Designing a minibinder against an MGMT family protein

Our target is an MGMT family protein from Solirubrobacterales, possibly one domain of a longer chain.

Target sequence: MAGSANDARIRAQVLDIVRRLQVGRLTTHQAIGDELDVPARYVAYILSREDDPAVPVHRVVREDGSVGGGRRAAALRGALQVEGVPLDDRGRVTDLATRFERPVLDAESRADPATPPERSPLPER

Starting minibinder: NLSKSEEDKALIIEIIFRVAFKGGDYKKVLKMLEKLGKKGNLKEEVKRAIKVIKEIMKEEKEEAQ

Modelled complex:
């Protein structure tokens, strides 16, 4: 998933949506993917690679309420529990519907012909 | 605007994520969490975080075998 301007834009939009989720509110990879017109697996990939511990990646779950697998699963479930989100004995959020928040891009992001920051050479003068 | 309780929970979660994403000195982190829990208003959240850190430590030892 290297390095295109479109990939960088999508990553920024995913992170913007996630950073705005408040404590006790959740969304899903599918909902973010639907909003951004990308596959839910791509959203999951972006969030699985996020290493900034201040980004609340635990607030994005699968539609069945489960977190992703792998090494981070215990941390994600633990973070949800610290916030008071109930999990069943399989580790799935039990009240996702009441916590769900549809992701929304602002109007300028939605109208987006996102051009990455330009790296044009200086004018020749 | 987060309340103070919400800010403290966010700190606990950042500690969990730092350990999970980047590893670290588990003894130092567990001492930090113990100190945070002595303030008295987040004891259950701190217990949860300690359990998670210990789970991560156990998984690392099993992976190394």
């Amino acid at each position: 998933m290297a390095g295109s301007a479109n990939d960088a834009r999508i990553r920024a939009q995913v992170l913007d949506i996630v950073r705005r989720l408040q404590v006790g509110r959740l969304t899903t990879h599918q909902a973010i993917g639907d909003e951004l017109d990308v596959p839910a697996r791509y959203v999951a990939y972006i969030l699985s690679r996020e290493d900034d511990p201040a980004v609340p990646v635990h607030r994005v779950v699968r539609e069945d309420g489960s977190v992703g697998g792998g090494r981070r699963a215990a941390a994600l479930r633990g973070a949800l529990q610290v916030e008071g989100v109930p999990l069943d004995d399989r580790g799935r959020v039990t009240d996702l519907a009441t916590r769900f928040e549809r992701p929304v891009l602002d109007a300028e992001s939605r109208a987006d012909p996102a051009t990455p920051p330009e790296r044009s050479p200086l004018p020749e003068r | 605007n987060l309340s103070k309780s919400e800010e403290d929970k966010a700190l606990i979660i950042e500690i969990i994520f730092r350990v999970a994403f980047k590893g670290g000195d588990y003894k130092k982190v567990l001492k930090m969490l113990e100190k945070l829990g002595k303030k008295g208003n987040l004891k259950e959240e701190v217990k949860r975080a300690i359990k998670v850190i210990k789970e991560i430590m156990k998984e690392e030892k099993e992976e190394a075998q």

All the structures here are models, and each effect on binding is read from a computed score of the interface, not from an experiment.

The first design carries a single substitution, Phe17→Tyr, in the middle of the binder's helix 1. It is predicted to weaken binding, and by a large margin. In the parent, Phe17 packs against the target's Pro53, Val57, His58, Ala75, Leu76 and Ala79. Tyr17 gives up Val57 and Leu76 and gains hydrogen bonds to the side chain and the backbone of His58. Some neighbouring contacts go too: Glu14 leaves Ala54, Phe21 leaves Pro53 and Lys22 leaves Asp51. The likely reason is that the added hydroxyl puts a polar group into a largely greasy site, and the new hydrogen bonds don't repay the cost. The parent stays as it was.

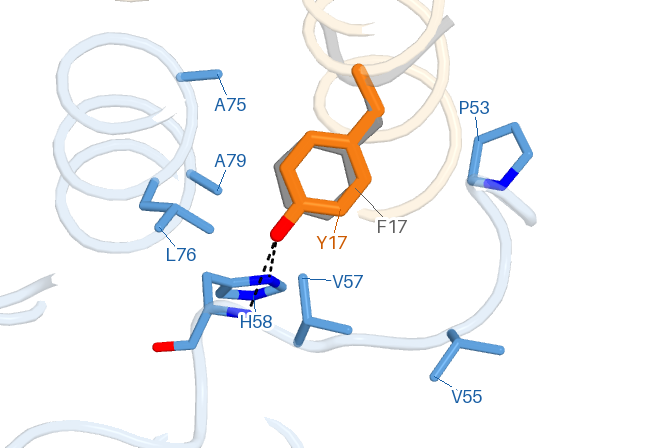
Phe17→Tyr, with the old side chain in gray, the new one in orange, and the target's Pro53, Val55, Val57, His58, Ala75, Leu76 and Ala79 in blue. In every panel, a dashed line is a polar contact in that particular model; the discussion ignores those that don't recur across predictions.

Next we move to helix 3, with Glu55→Ser + Glu60→Met + Glu63→Arg. Predicted affinity decreases sharply. Glu60 and Glu63 of the parent both form salt bridges with the target's Arg71, while Glu55 only grazes Ala74. Afterwards Ser55 and Met60 have no lasting contact, and Arg63 sits loosely near Arg71. Glu59 does pick up a salt bridge with Arg77, and Val52 and Ile56 find Gly78 and Ala74, but helix 1 loses contacts with His58, Pro53 and Asp51. A fair inference is that Arg71 misses its acidic partners, and that a second arginine beside it repels. The three changes can't be separated, and the parent is kept.

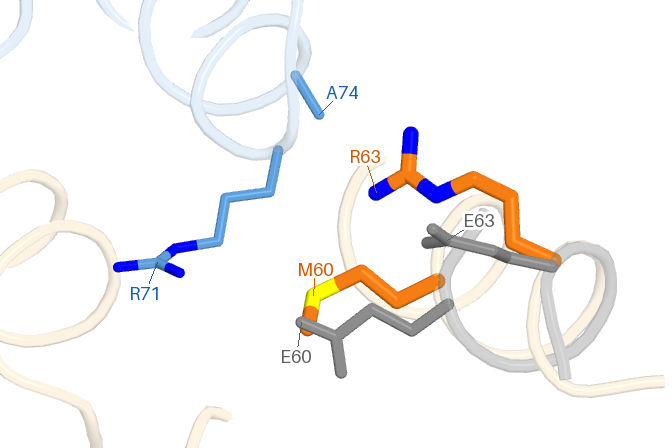
Glu63→Arg and Glu60→Met, with the old binder laid onto the new pose, beside the target's Arg71 and Ala74.

The third design combines Ile13→Thr + Val52→Met + Glu59→Gln. It is expected to be a much weaker binder. In the parent, Ile13 on helix 1 packs against the target's His58, Ala79, Val82 and Glu83. On helix 3, Val52 lightly meets Ala74, Ala75 and Gly78, and Glu59 lightly meets Arg71. The new side chains are not placed reliably in the model, so their contacts can't be read. Threonine is more polar than isoleucine, which may hurt beside Ala79 and Val82, but nothing here isolates that effect. We go back to the parent.

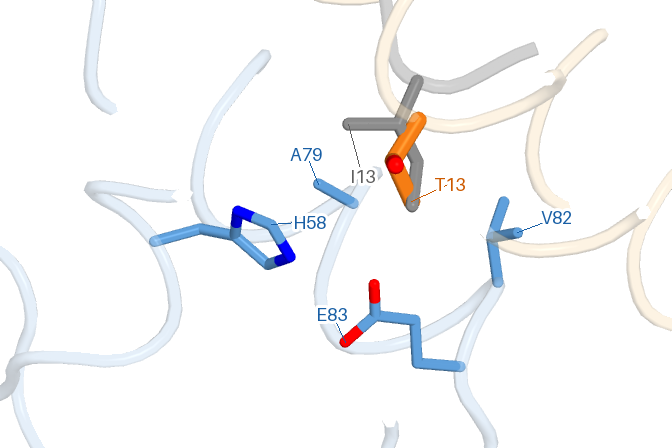
Ile13→Thr, near the target's His58, Ala79, Val82 and Glu83.

Now take Glu14→Gln + Glu45→Lys + Arg48→Lys, one substitution on helix 1 and two on helix 3. The combination is predicted to bind more weakly. Gln14 holds on to the parent's contacts with the target's Pro53 and Ala54, so little changes there. Glu45 had packed on Val82, and Lys45 reaches nothing steadily. Arg48 had packed on Gln81, and Lys48 makes only faint contact with Gln81 and Val82. The loss therefore probably lies on helix 3, where two flexible, charged lysines find little to hold. The parent is unchanged.

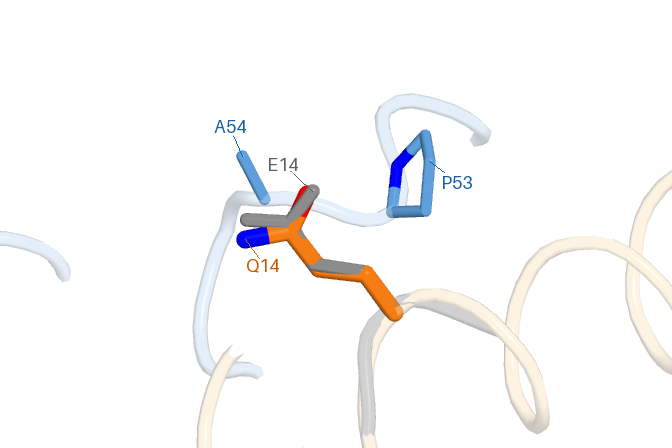
Glu14→Gln, near the target's Pro53 and Ala54.

Position 48 comes up again, this time alone, as Arg48→Ile. This substitution is predicted to strengthen binding. Where Arg48 packed only on the target's Gln81, Ile48 packs on Gly78, Gln81 and Val82. The plain reading is that a compact, greasy side chain suits the surface around Val82 better than a long charged one. This design becomes the parent, so Ile48 is carried forward.

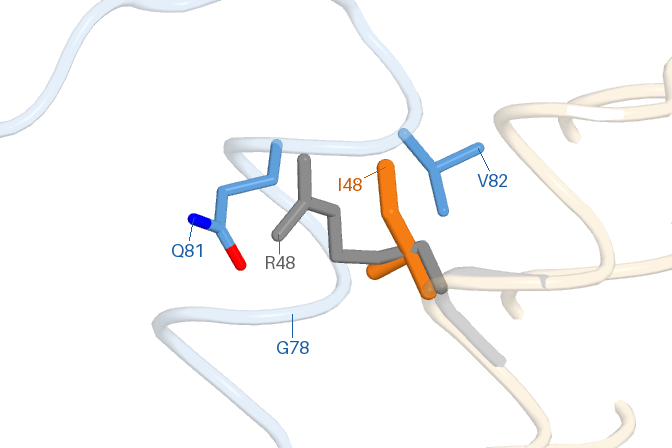
Arg48→Ile, near the target's Gly78, Gln81 and Val82.

With Ile48 in place, we try Lys28→Glu + Ile48→Lys + Glu60→Met. Predicted affinity decreases by a wide margin. Position 28, on helix 2, touches the target neither before nor after. Lys48 trades the packing on Gly78, Gln81 and Val82 for a hydrogen bond to the backbone of Gln81. Met60 packs on Arg71 but can't keep the salt bridge Glu60 made. There are gains nearby: the backbone of Ala20 hydrogen-bonds to Arg71, Val52 packs on Gly78 and Ile56 packs on Ala75. The likeliest costs are lost greasy packing at 48 and lost charge pairing at 60, though their shares are unknown. The parent remains.

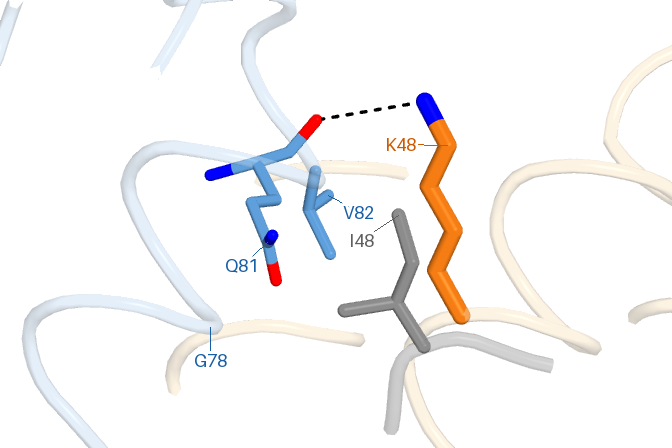
Ile48→Lys, near the target's Gly78, Gln81 and Val82.

The seventh design is Ile13→Val + Phe21→Lys + Glu45→Pro. It is expected to reduce affinity. Val13 keeps the target's Ala79 and Val82 but lets go of His58 and Glu83. Phe21, near the end of helix 1, had packed on Asp51 and Arg72; Lys21 gains a salt bridge with Asp51 and loses Arg72. Pro45 still packs on Val82, and Glu6 drops its contact with Val23. Valine is smaller than isoleucine, which fits the contacts lost at 13, but the trio leaves open which substitution matters most. The parent holds.

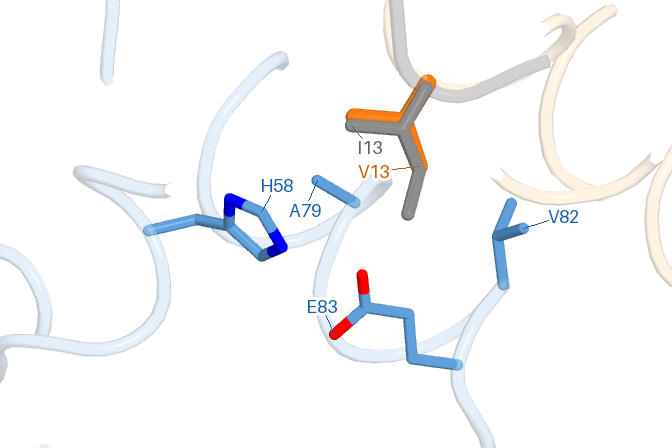
Ile13→Val, near the target's His58, Ala79, Val82 and Glu83.

Here is another trio: Ile12→Met + Phe21→Leu + Glu45→Ala. It is predicted to weaken binding severely. Met12 has a looser hold on the target's Val82 than Ile12 had. Leu21 still packs on Asp51 and Arg72, and Ala45 still packs on Val82. Elsewhere, Glu6 loses Val23, Ile13 loses His58 and Phe17 loses Pro53. These shifts look modest for so large a predicted drop, and the contacts don't fully explain it. One possibility is that leucine lacks the aromatic ring phenylalanine offers to Arg72. We keep the parent.

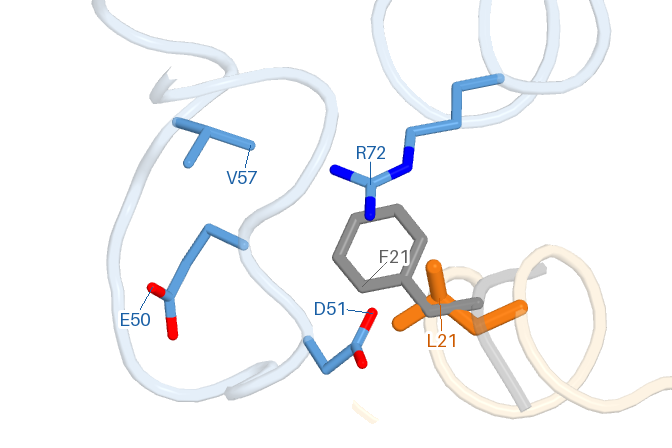
Phe21→Leu, near the target's Glu50, Asp51, Val57 and Arg72.

Staying on helix 1, consider Ile13→Val + Phe17→Tyr + Ala20→Gly. Predicted affinity again falls a long way. Val13 loses the target's His58 and Glu83, as it did before. Tyr17 keeps Pro53, Val57 and His58, gives up Ala75, Leu76 and Ala79, and gains hydrogen bonds to the backbones of Val57 and His58 and to the His58 side chain. Gly20 touches Arg71 and Ala75 only lightly. Phe21 gains Leu76, while Glu6 loses Val23. Since Phe17→Tyr alone already carried a large predicted penalty, the buried hydroxyl is a reasonable suspect, though not the only one. The parent stands.

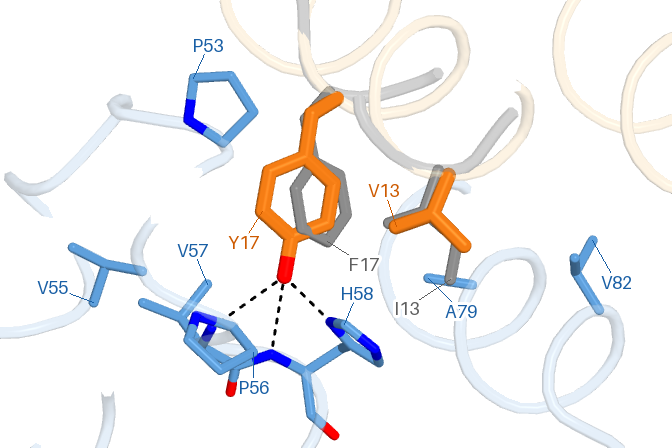
Phe17→Tyr and Ile13→Val, near the target's Pro53, Val55, Pro56, Val57, His58, Ala79 and Val82.

The tenth design joins Lys9→Leu + Glu14→Leu + Phe21→Glu, all on helix 1. It is predicted to bind more weakly. Leu9 adds the target's Val23 to the contact with Val82 that Lys9 already had. Leu14 keeps Pro53 and loses Ala54. Glu21 gives up the packing of Phe21 on Asp51 and Arg72 and sits close to Asp51 with the same negative charge. Val52 gains Gly78, but Phe17 loses Pro53 and Val57, and Glu6 loses Val23. Repulsion between Glu21 and Asp51 is the simplest explanation, though an unproven one. The parent is retained.

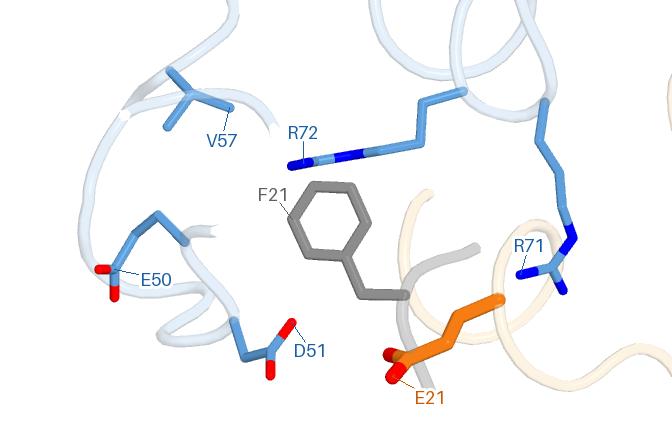
Phe21→Glu, near the target's Glu50, Asp51, Val57, Arg71 and Arg72.

Now a single substitution, Glu14→Asn. Predicted affinity is essentially unchanged. Glu14 packs on the target's Pro53 and Ala54, and Asn14 keeps only Pro53. Asparagine is shorter and uncharged, so this edge of the interface seems to need neither the length nor the charge of glutamate. With no clear gain, the parent is not replaced.

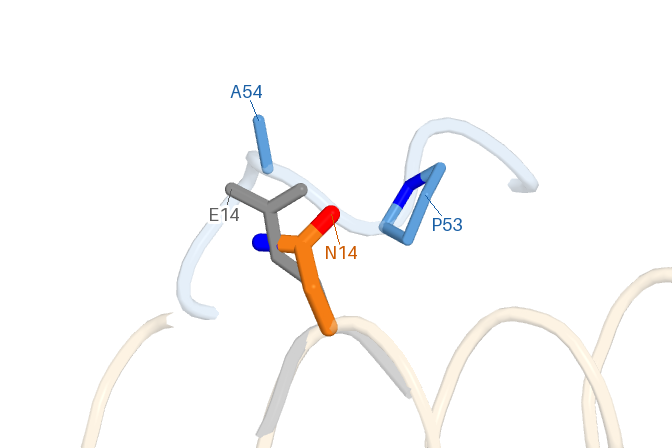
Glu14→Asn, near the target's Pro53 and Ala54.

Another single change follows, Ile13→Leu. It is predicted to weaken binding. Leu13 still packs on the target's His58, Ala79, Val82 and Glu83, just as Ile13 does. The differences show up elsewhere: Phe17 loses Val57 and Leu76, and Glu6 loses Val23. Leucine is as greasy as isoleucine but branches differently, so shape may be what disturbs the neighbours. Ile13 stays in the parent.

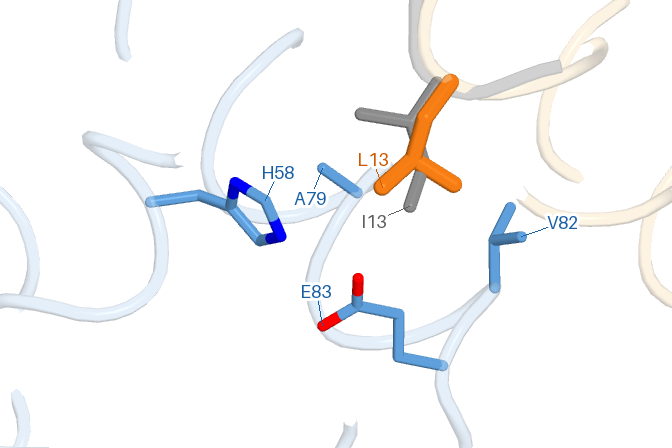
Ile13→Leu, near the target's His58, Ala79, Val82 and Glu83.

The next design is Glu14→Asn + Glu45→Ala + Val52→Thr. It is predicted to bind more tightly. Asn14 keeps the target's Pro53 and loses Ala54. Ala45 touches Val82 more lightly than Glu45 did. Thr52 moves from Ala74 and Ala75 to Gly78. Around them, Ile56 gains Arg71 and Ala75, and Glu59 gains Gly70, while Ile12 loses Val82. Because Glu14→Asn alone was about neutral, the gain probably comes from the other two substitutions or from the combination; we can't say which. All three are carried forward, so the parent now has Asn14, Ala45, Ile48 and Thr52.

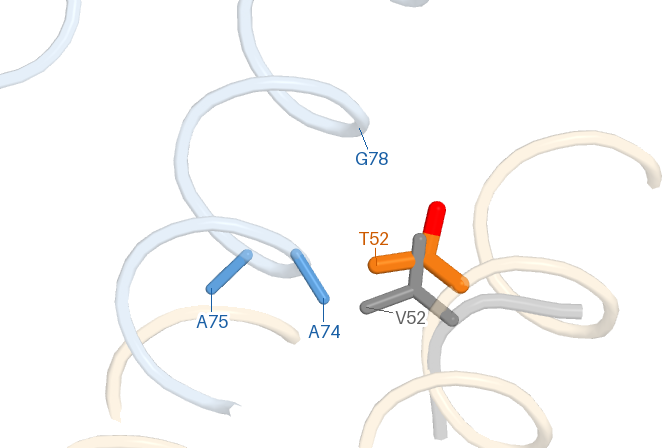
Val52→Thr, near the target's Ala74, Ala75 and Gly78.

On this new parent we test Ala10→Ile, on helix 1. Binding is predicted to stay about the same. Ala10 has no steady contact with the target, whereas Ile10 packs on Val23. Arg18, meanwhile, loses its contact with Pro53. The extra greasy contact may simply be offset by that loss. The parent is kept.

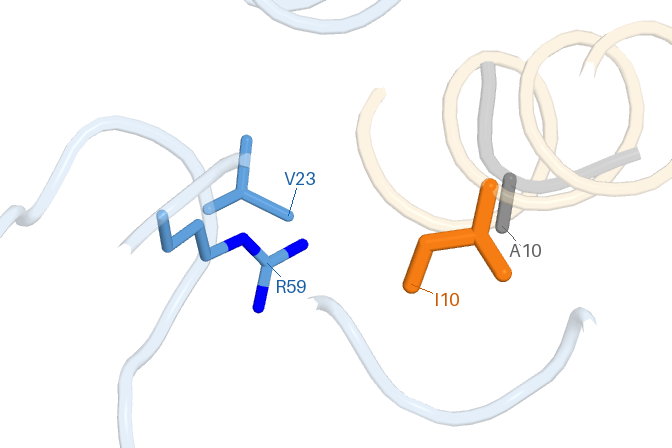
Ala10→Ile, near the target's Val23 and Arg59.

At the far end of helix 1 we try Lys22→His. No real change in affinity is expected. His22 still packs on the target's Asp51 and adds a hydrogen bond to its backbone. Phe21 gains Asp52 and Pro53 but leaves Val57, and Ile56 loses Arg71 and Ala75. Gains and losses seem to balance, and the parent carries on.

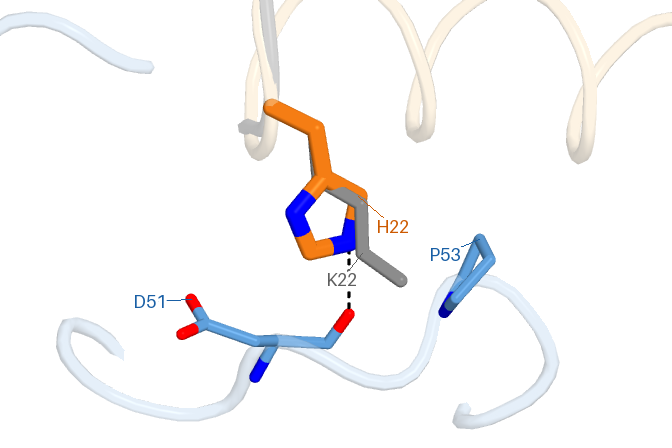
Lys22→His, near the target's Asp51 and Pro53.

Near the start of the same helix comes Lys9→Thr. Predicted affinity barely moves. Thr9 packs on the target's Val82, as Lys9 did, and Ile12 now packs there too. Evidently the charge of lysine isn't needed beside this valine. The parent is unchanged.

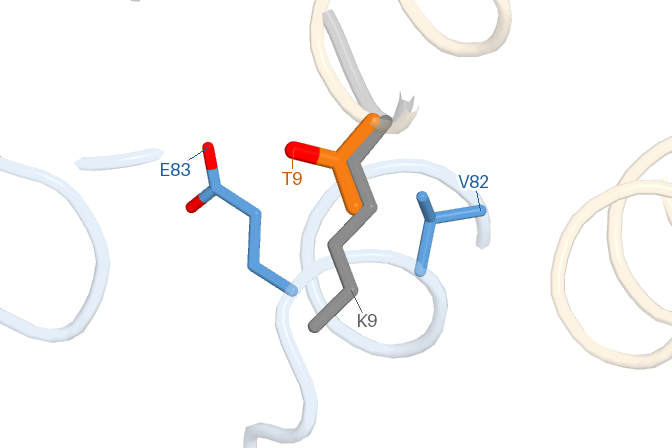
Lys9→Thr, near the target's Val82 and Glu83.

Then we have Ile13→Val + Asn14→Tyr + Ile48→Lys. This design is expected to be a weaker binder. Val13 keeps the target's Ala79 and Val82 and loses Glu83. Tyr14 holds Pro53 and adds Ala54. Lys48 gains a hydrogen bond to the backbone of Gln81 and still packs on Gln81 and Val82, but loses Gly78. Ile12 gains Val82. The smaller valine and the charged lysine are both plausible causes, and the design doesn't separate them. The parent keeps its place.

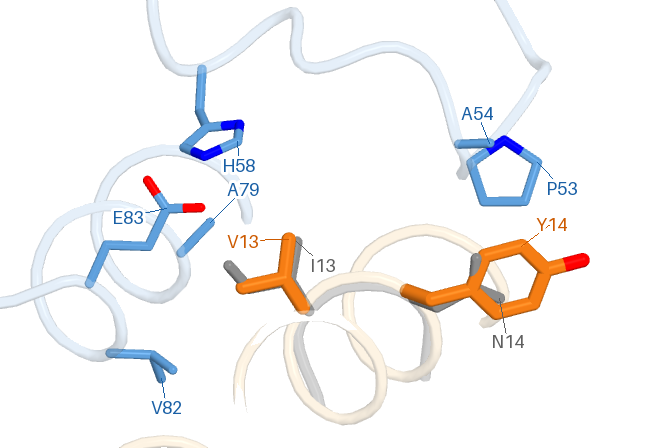
Ile13→Val and Asn14→Tyr, near the target's Pro53, Ala54, His58, Ala79, Val82 and Glu83.

That was the last design, and the overall best is the parent it was built on: the starting sequence with Glu14→Asn + Glu45→Ala + Arg48→Ile + Val52→Thr. It is predicted to bind far more tightly than the starting design.

Best design: NLSKSEEDKALIINIIFRVAFKGGDYKKVLKMLEKLGKKGNLKEAVKIAIKTIKEIMKEEKEEAQ

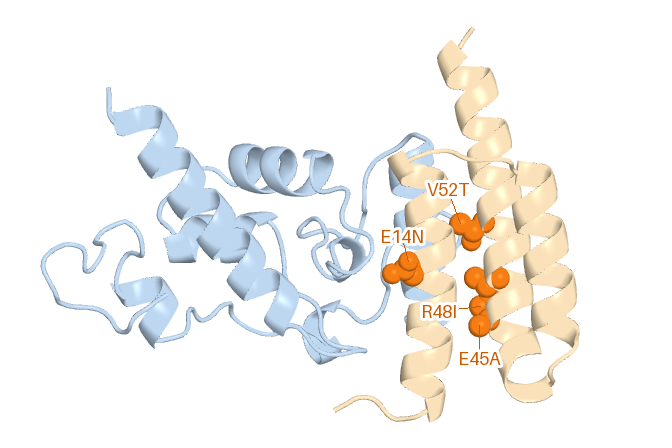
The whole complex, with the target in pale blue, the binder in pale orange, and the side chains that differ from the start as orange spheres.

So what does this target want from a binder? The predictions favor a greasy face on helix 1, centred on Phe17, which packs among the target's Pro53, Val57, His58, Ala75, Leu76 and Ala79. Keep it a phenylalanine, because tyrosine alone carried a large predicted cost. Keep isoleucine at 13, against Ala79 and Val82: leucine alone was predicted to be weaker, and valine and threonine appeared only in weaker combinations. Phenylalanine is also the safest choice at 21, near Asp51 and Arg72, since lysine, leucine and glutamate all came in weaker combinations, though none was tested alone.

On helix 3, position 48 wants a compact greasy side chain against Gly78, Gln81 and Val82. Isoleucine beat arginine there in a clean comparison, and lysine appeared only in weaker groups. Alanine at 45 and threonine at 52 belong to the best design, but their separate effects are unknown. Acidic residues near Arg71 look worth keeping, with some doubt: the designs that removed Glu60 also changed other positions, and in the best model it is Glu59 that packs on Arg71.

Other positions are forgiving. Asparagine matches glutamate at 14, and positions 9, 10 and 22 each accepted a single change with little predicted effect. The things to avoid are a polar group added at 17, a long charged side chain at 48, a negative charge beside Asp51 and a positive one beside Arg71.